A minibinder against the CRISPR-associated endonuclease Cas1

The surface we are looking at is mostly helical, a patch of aromatic and aliphatic side chains with asparagines and charged residues around it. It belongs to Cas1, a CRISPR-associated endonuclease from Bacillota, and it is covered by a three-helix minibinder of 64 residues. All the structures and binding effects here are computed, and it would take experiments to confirm them.

Here is the target: MSKRVKRPPDNPINALISFGNSLLYSKTITQIYHTHLNQSISFLHEPSEGRFSLSLDLAEAFKPIIVFRTIFECVNNRRIQVSKHFEKKLNYCILNETGKKIFIQAFEERINSVFEHKQLKRKTTYKNAIKLDGYKLIKFILEGKPF

And here is the starting binder: MSKEQIKAAKLLIELMKKKNKYRGKKYSDEQYAKFFEDFLEMSKGKSKEEIDSIFDGFYELINN

In silico complex, binder last:
């Protein structure tokens, strides 16, 4: 089965979506690394679709509450503007260096913000919630213990 | 607000609810309402083609 290749974004909003998705995956991988060094080594082997899918599934639950919220914050509050923070190329649109710095700052503000975690029934940060889900994933892989 | 904005926002929320149910996660009603409002604000004044393109971007992100 052929793997779908990601295309470059063709407008400013989809440039933010693509960049925000990349940031979330990078943060998720970093949180998995911090939870257990030995399980990040499985990333160095040929990843099976099953193991990689679990890491991607970990990130997917946070995409709307982290990535979408960061996009809305930047656009709706005019922190990022089409005329100032993008480079339009012949076939694609990307954030310029200033736009990337602004979006990264907003992303970091979002992941460090506090929310009421429905399953834990207590307040935590999104960064900590990713880490906690990373611990659960690592324990499942290492011990074969289901949640 | 246009019919296209409302349709796109509702479909994205429906998809998010389906994915969250599968993952055993739940967003609050306030989080969904905030998403709806912010999507309408972000898409205000945009053409149907622009809204469709934005919808496809968010849809692909949620669905993948």

We compare each candidate with the current lead, meaning the best design so far. Substitutions are always in the binder.

We begin with M42E, in the second helix. The methionine lies against the target's I13 and F72 and has a backbone hydrogen bond with its N76. After M42E, the predicted affinity for the target is much lower. The model cannot place this variant reliably, so we have no new contacts to inspect. A likely cause is that glutamate must give up water to sit beside nonpolar side chains, which offer its charge nothing in return.

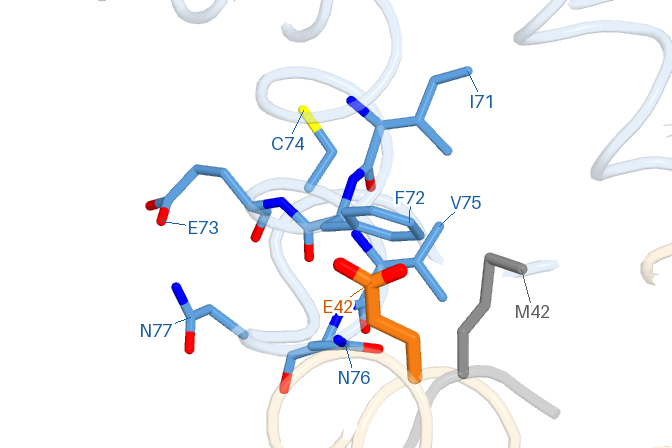
M42E is shown near target residues F72, V75 and N76, with the old side chain in gray, the new one in orange and the target's residues in blue. Throughout, dashed lines are the polar contacts of just the one model drawn; the text counts only contacts that most of the models share.

Next comes Y27W, in the loop after the first helix. The tyrosine hydrogen bonds to the backbone of target A61 and rests on P64 and I65. Introduced into the current lead, Y27W produces a loss in computed binding. No dependable arrangement of the complex emerges. Tryptophan is larger and lacks the hydroxyl, so it may fit this spot less well.

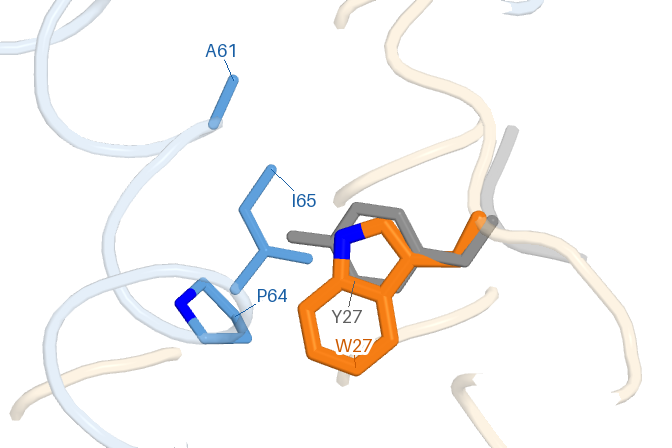
Y27W is shown with the target's A61, P64 and I65.

Now take Y27F, at the same tyrosine beside target A61, P64 and I65. This variant is expected to bind far more weakly than the current lead, and its position on the target is uncertain. Only the hydroxyl has gone, which suggests that the hydrogen bond to A61 matters in the starting design.

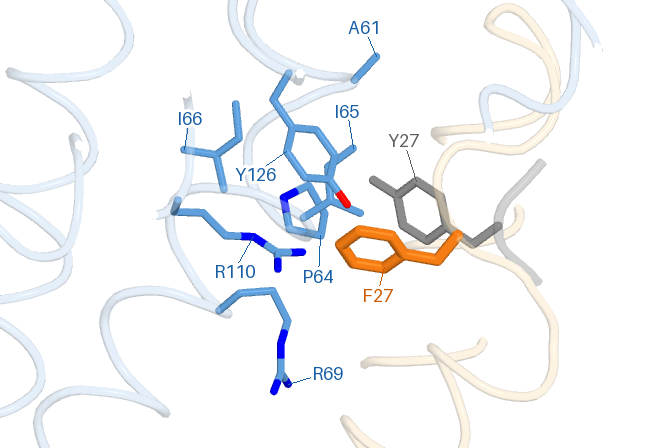
Y27F appears among target residues including A61, P64 and I65.

K34E+L61I changes two helices at once. Binder K34, in the second, touches the similarly charged target R69. Binder L61, in the third, nestles among target I17, N21, K63, V67 and F68, with a backbone hydrogen bond to K63. After both substitutions, the modelled affinity is much lower, and there is no trustworthy structure of the complex. The charge reversal looks favorable on paper, while isoleucine branches near the backbone and could spoil the leucine's fit, but we cannot separate their effects.

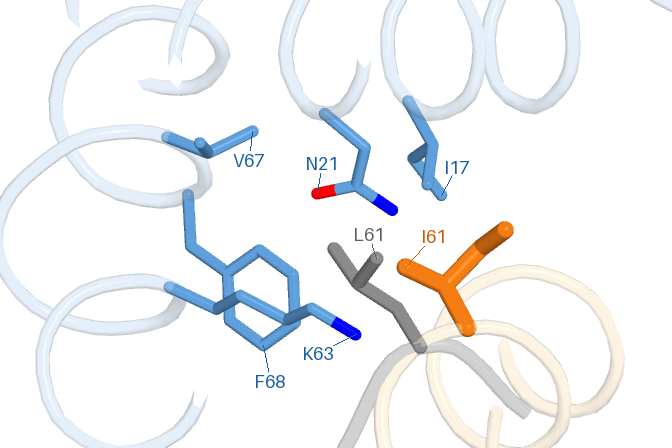
L61I is shown with target I17, N21, K63, V67 and F68.

Consider S43T+F58M. Binder S43, in the second helix, has no lasting contact with the target, while F58, in the third, lies against target I13, I17, F68, I71 and F72. Introduced into the current lead, the pair produces a large predicted gain in binding, and we carry both forward. T43 also makes no lasting contact, M58 touches just F68 and F72, and the binder's terminal N64 gains a hydrogen bond to target K63. Notice that position 58 now has fewer partners. Perhaps a flexible methionine lets the helices settle better than a rigid ring does, although the threonine could also contribute.

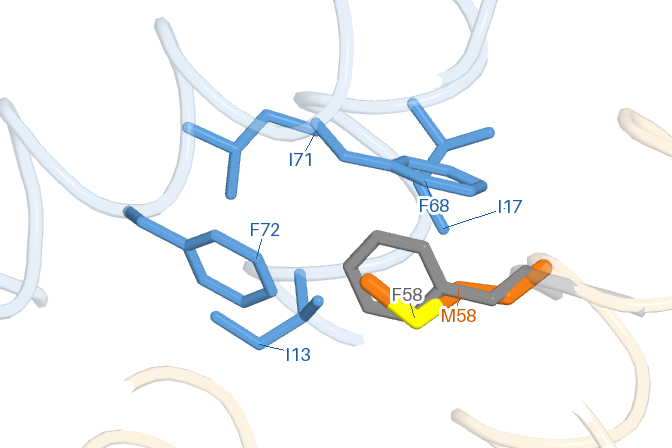
F58M is shown with target I13, I17, F68, I71 and F72.

On this background we try Q31F+M42L, both in the second helix. Binder Q31 only grazes target I65 and Y126. M42 now reaches target V75 as well as I13 and F72, and keeps its backbone bond with N76. The variant is expected to show much weaker binding than the current lead. The model finds no convincing placement for it. The new ring may crowd the interface, or branched leucine may lack methionine's reach, and this pairing cannot tell us which.

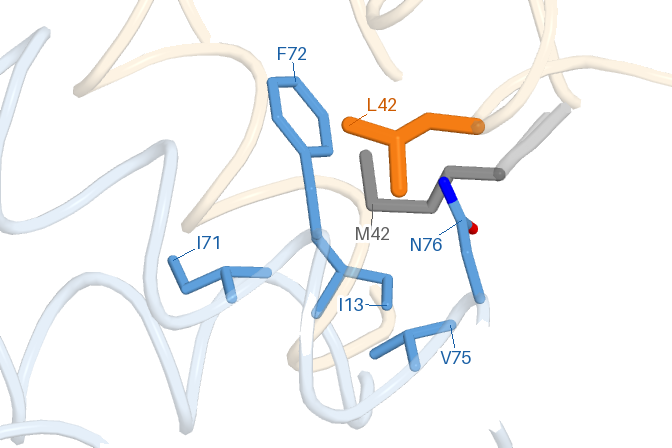
M42L appears beside target I13, I71, F72, V75 and N76.

What about M42R alone, replacing the methionine that meets target I13, F72 and V75? After this substitution, the computed affinity is far lower. The new contacts are unresolved, but a charged group is presumably as unwelcome among these nonpolar residues when positive as when negative.

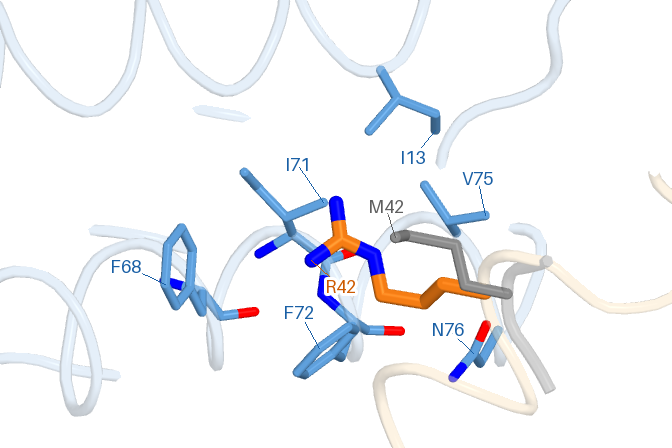
M42R is drawn with target residues including I13, F72 and V75.

We move along the second helix to F35D. This phenylalanine sits against the target's own aromatic rings, F68 and F72. In the current lead, F35D produces a large loss in predicted binding and leaves the bound arrangement in doubt. Aspartate is short and charged, so it probably cannot cover those rings, and it is also a poorer helix former.

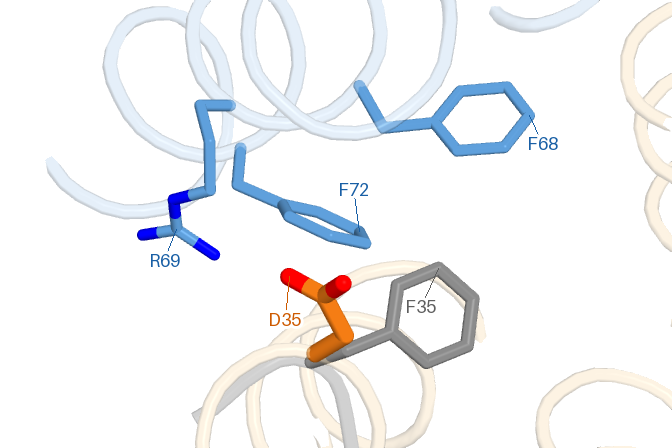
F35D is shown with target F68, R69 and F72.

The next candidate is Y27W+E41Q. The loop tyrosine still bonds to the backbone of target A61 and touches P64 and I65, while binder E41, in the second helix, leans on target N76. This variant is predicted to bind much more weakly than the current lead. It has no reliable modelled position. Since Y27W was unfavorable alone, it is a reasonable suspect, but the share due to E41Q is unknown.

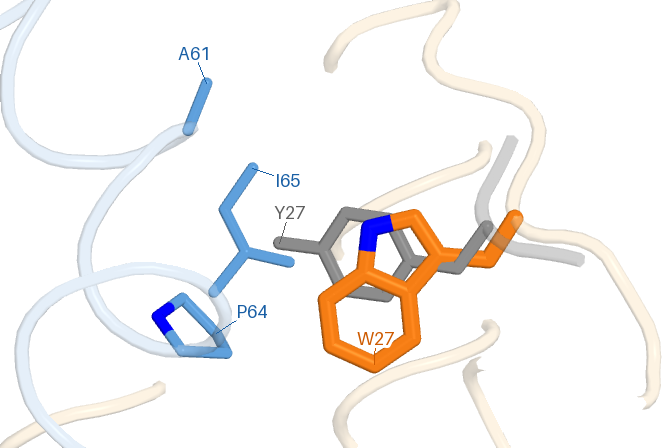
Y27W is drawn beside target A61, P64 and I65.

M42F puts an aromatic ring where methionine contacts target I13, F72 and V75. After M42F, the affinity is predicted to be far lower, and the model does not settle on a complex. So hydrophobic character alone seems insufficient here. The site may need a slender chain that can bend between its neighbors.

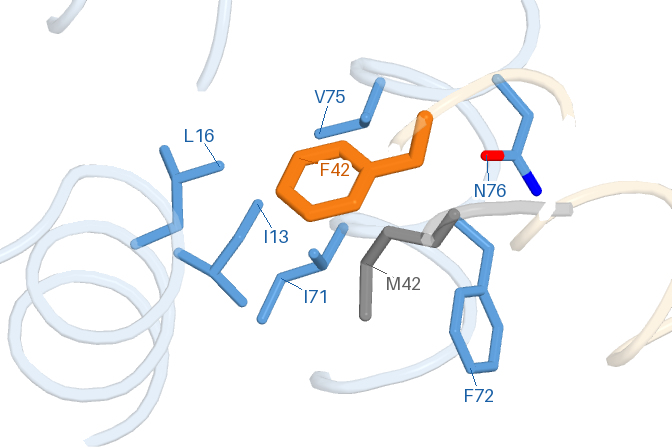
M42F appears with target residues including I13, F72, V75 and N76.

Turn to the first helix and R23K. The arginine lies against target E60 and forms a salt bridge with it. Introduced into the current lead, R23K produces a steep drop in computed binding. We cannot say with confidence where the lysine goes. The charge is unchanged, so arginine's longer reach or its broad hydrogen-bonding head may be what counts.

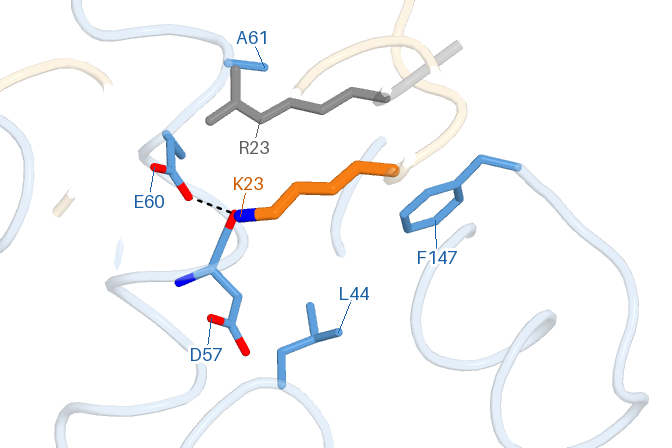
R23K is shown near target D57, E60 and A61.

M42N+M58L replaces two methionines, the first touching target I13, F72 and V75, the second F68 and F72. We expect from the model that this variant binds far more weakly than the current lead. Its contacts cannot be assigned. A short, polar asparagine plausibly leaves the nonpolar patch poorly covered, but leucine's effect at 58 is not isolated.

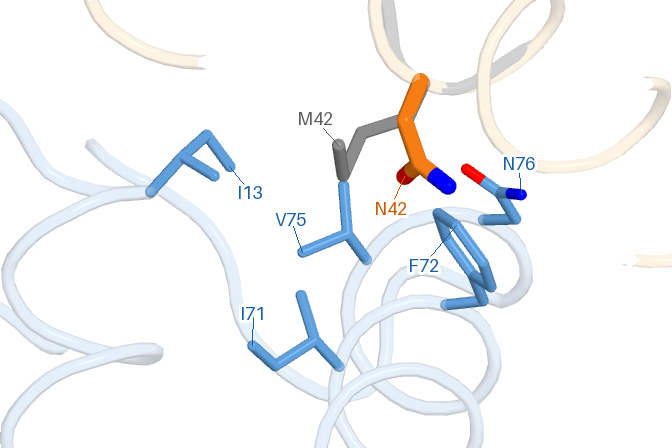
M42N is shown with target I13, I71, F72, V75 and N76.

Back in the loop, we have K25M. The lysine forms a salt bridge with target D133 and also lies near the positive K136. After K25M, the predicted affinity is higher, and this candidate becomes the current lead. M25 rests against target F62 and F115, while binder N64 loses the hydrogen bond it had gained to target K63. Covering aromatic surface and removing a repulsion apparently outweigh the lost polar interactions.

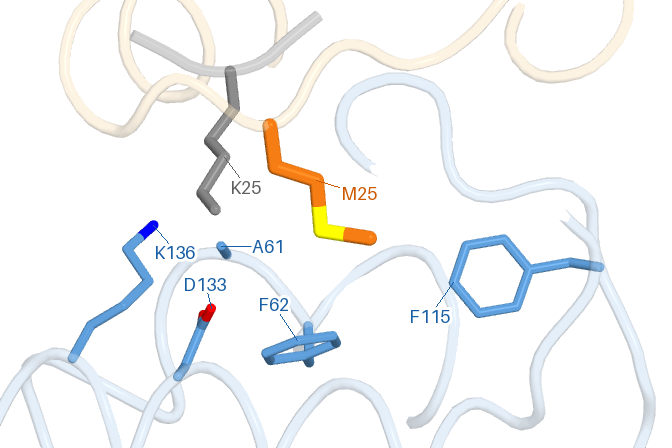
K25M is shown with target A61, F62, F115, D133 and K136.

Two residues along is Y27V. In the current lead, the tyrosine's only steady contact is with target I65. Introduced here, Y27V produces a large loss in modelled binding. Yet valine still touches I65, and binder K26 even gains a contact with target K118, so the contacts do not explain the result. Tyrosine may help shape the loop in a way its replacements cannot.

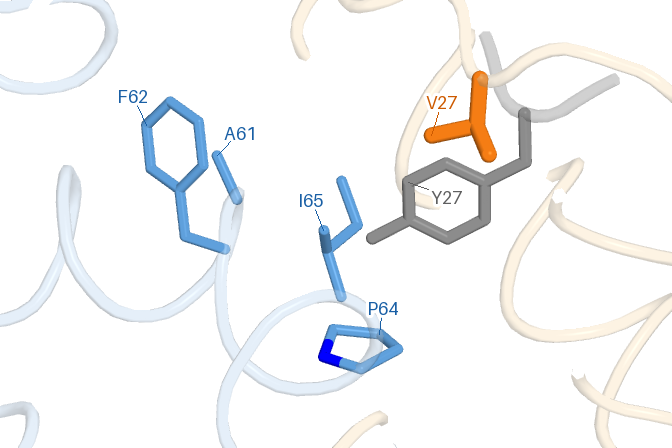
Y27V appears with target A61, F62, P64 and I65.

F35Y adds a hydroxyl to the ring that meets target F68 and F72. This variant is expected to show much weaker binding than the current lead. The binder sits differently, with Y35 touching target R69, F72 and N76 and hydrogen bonding to N76. The ring has left F68, which suggests that accommodating the hydroxyl costs more in packing than the new bond repays.

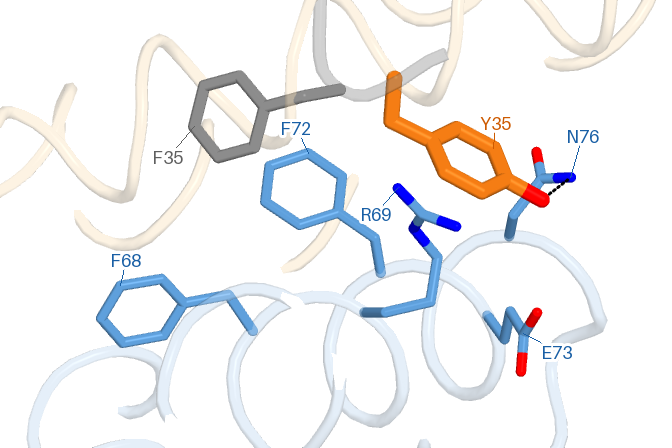
F35Y is shown with target F68, R69, F72, E73 and N76.

Now consider M16H+S53E. Binder M16, in the first helix, touches target P64, and S53, in the third, makes both side-chain and backbone hydrogen bonds with target N14. After these substitutions, the computed affinity is much lower. H16 still touches P64, but E53 keeps only the backbone bond and brings its negative charge near target D10. The lost bond and the repulsion are plausible causes, though the more polar histidine may contribute.

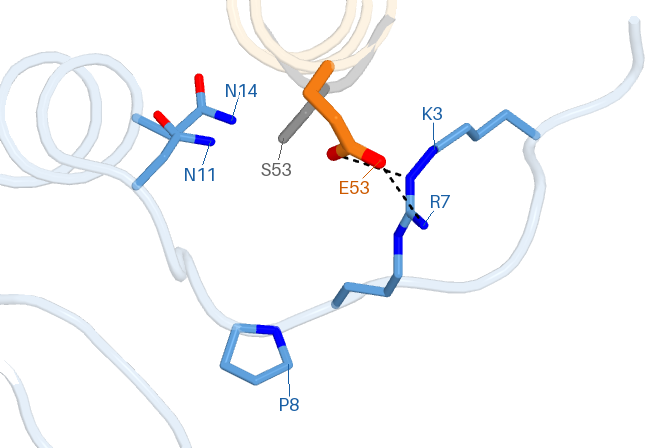
S53E is drawn with target K3, R7, P8, N11 and N14.

The best design overall is therefore S43T+F58M+K25M. It is predicted to bind far better than the start, and its interface is modelled with confidence.

Here is its sequence: MSKEQIKAAKLLIELMKKKNKYRGMKYSDEQYAKFFEDFLEMTKGKSKEEIDSIFDGMYELINN

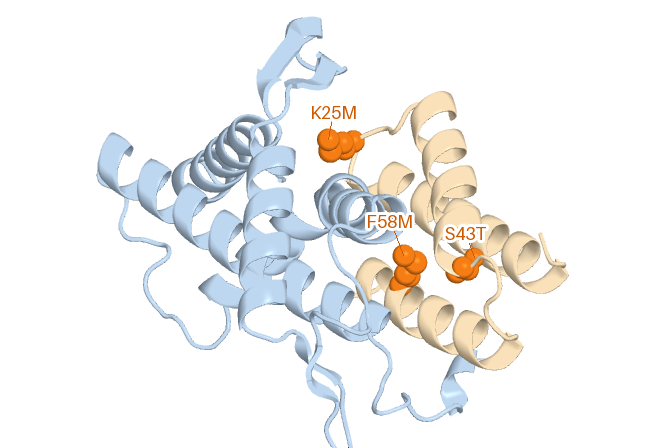
The whole final complex is shown with the target in pale blue, the binder in pale orange and the side chains that differ from the start as orange spheres.

So what does this target want? The predictions favor a nonpolar core over its I13, I17, F68 and F72, supplied by binder F35, F39, M42, I54, M58, L61 and I62. Within that core they favor phenylalanine at 35 and methionine at 42. Methionine at 58 and leucine at 61 belong to the favored combination, though we see them varied only alongside other substitutions.

Around the core, the predictions favor methionine at binder position 25, against target F62 and F115, along with tyrosine at 27 and arginine at 23. The final model also has salt bridges from binder K19 to target E60 and from binder D38 to target R69, neither probed by substitution, and a small polar S53 bonding to target N14.

What the predictions disfavor is charge in the core, an aromatic ring at 42, an added hydroxyl at 35 and, less certainly, an acid near target D10. They also warn us against assuming that a similar side chain will do, since Y27F, R23K and F35Y are all conservative substitutions with large computed costs.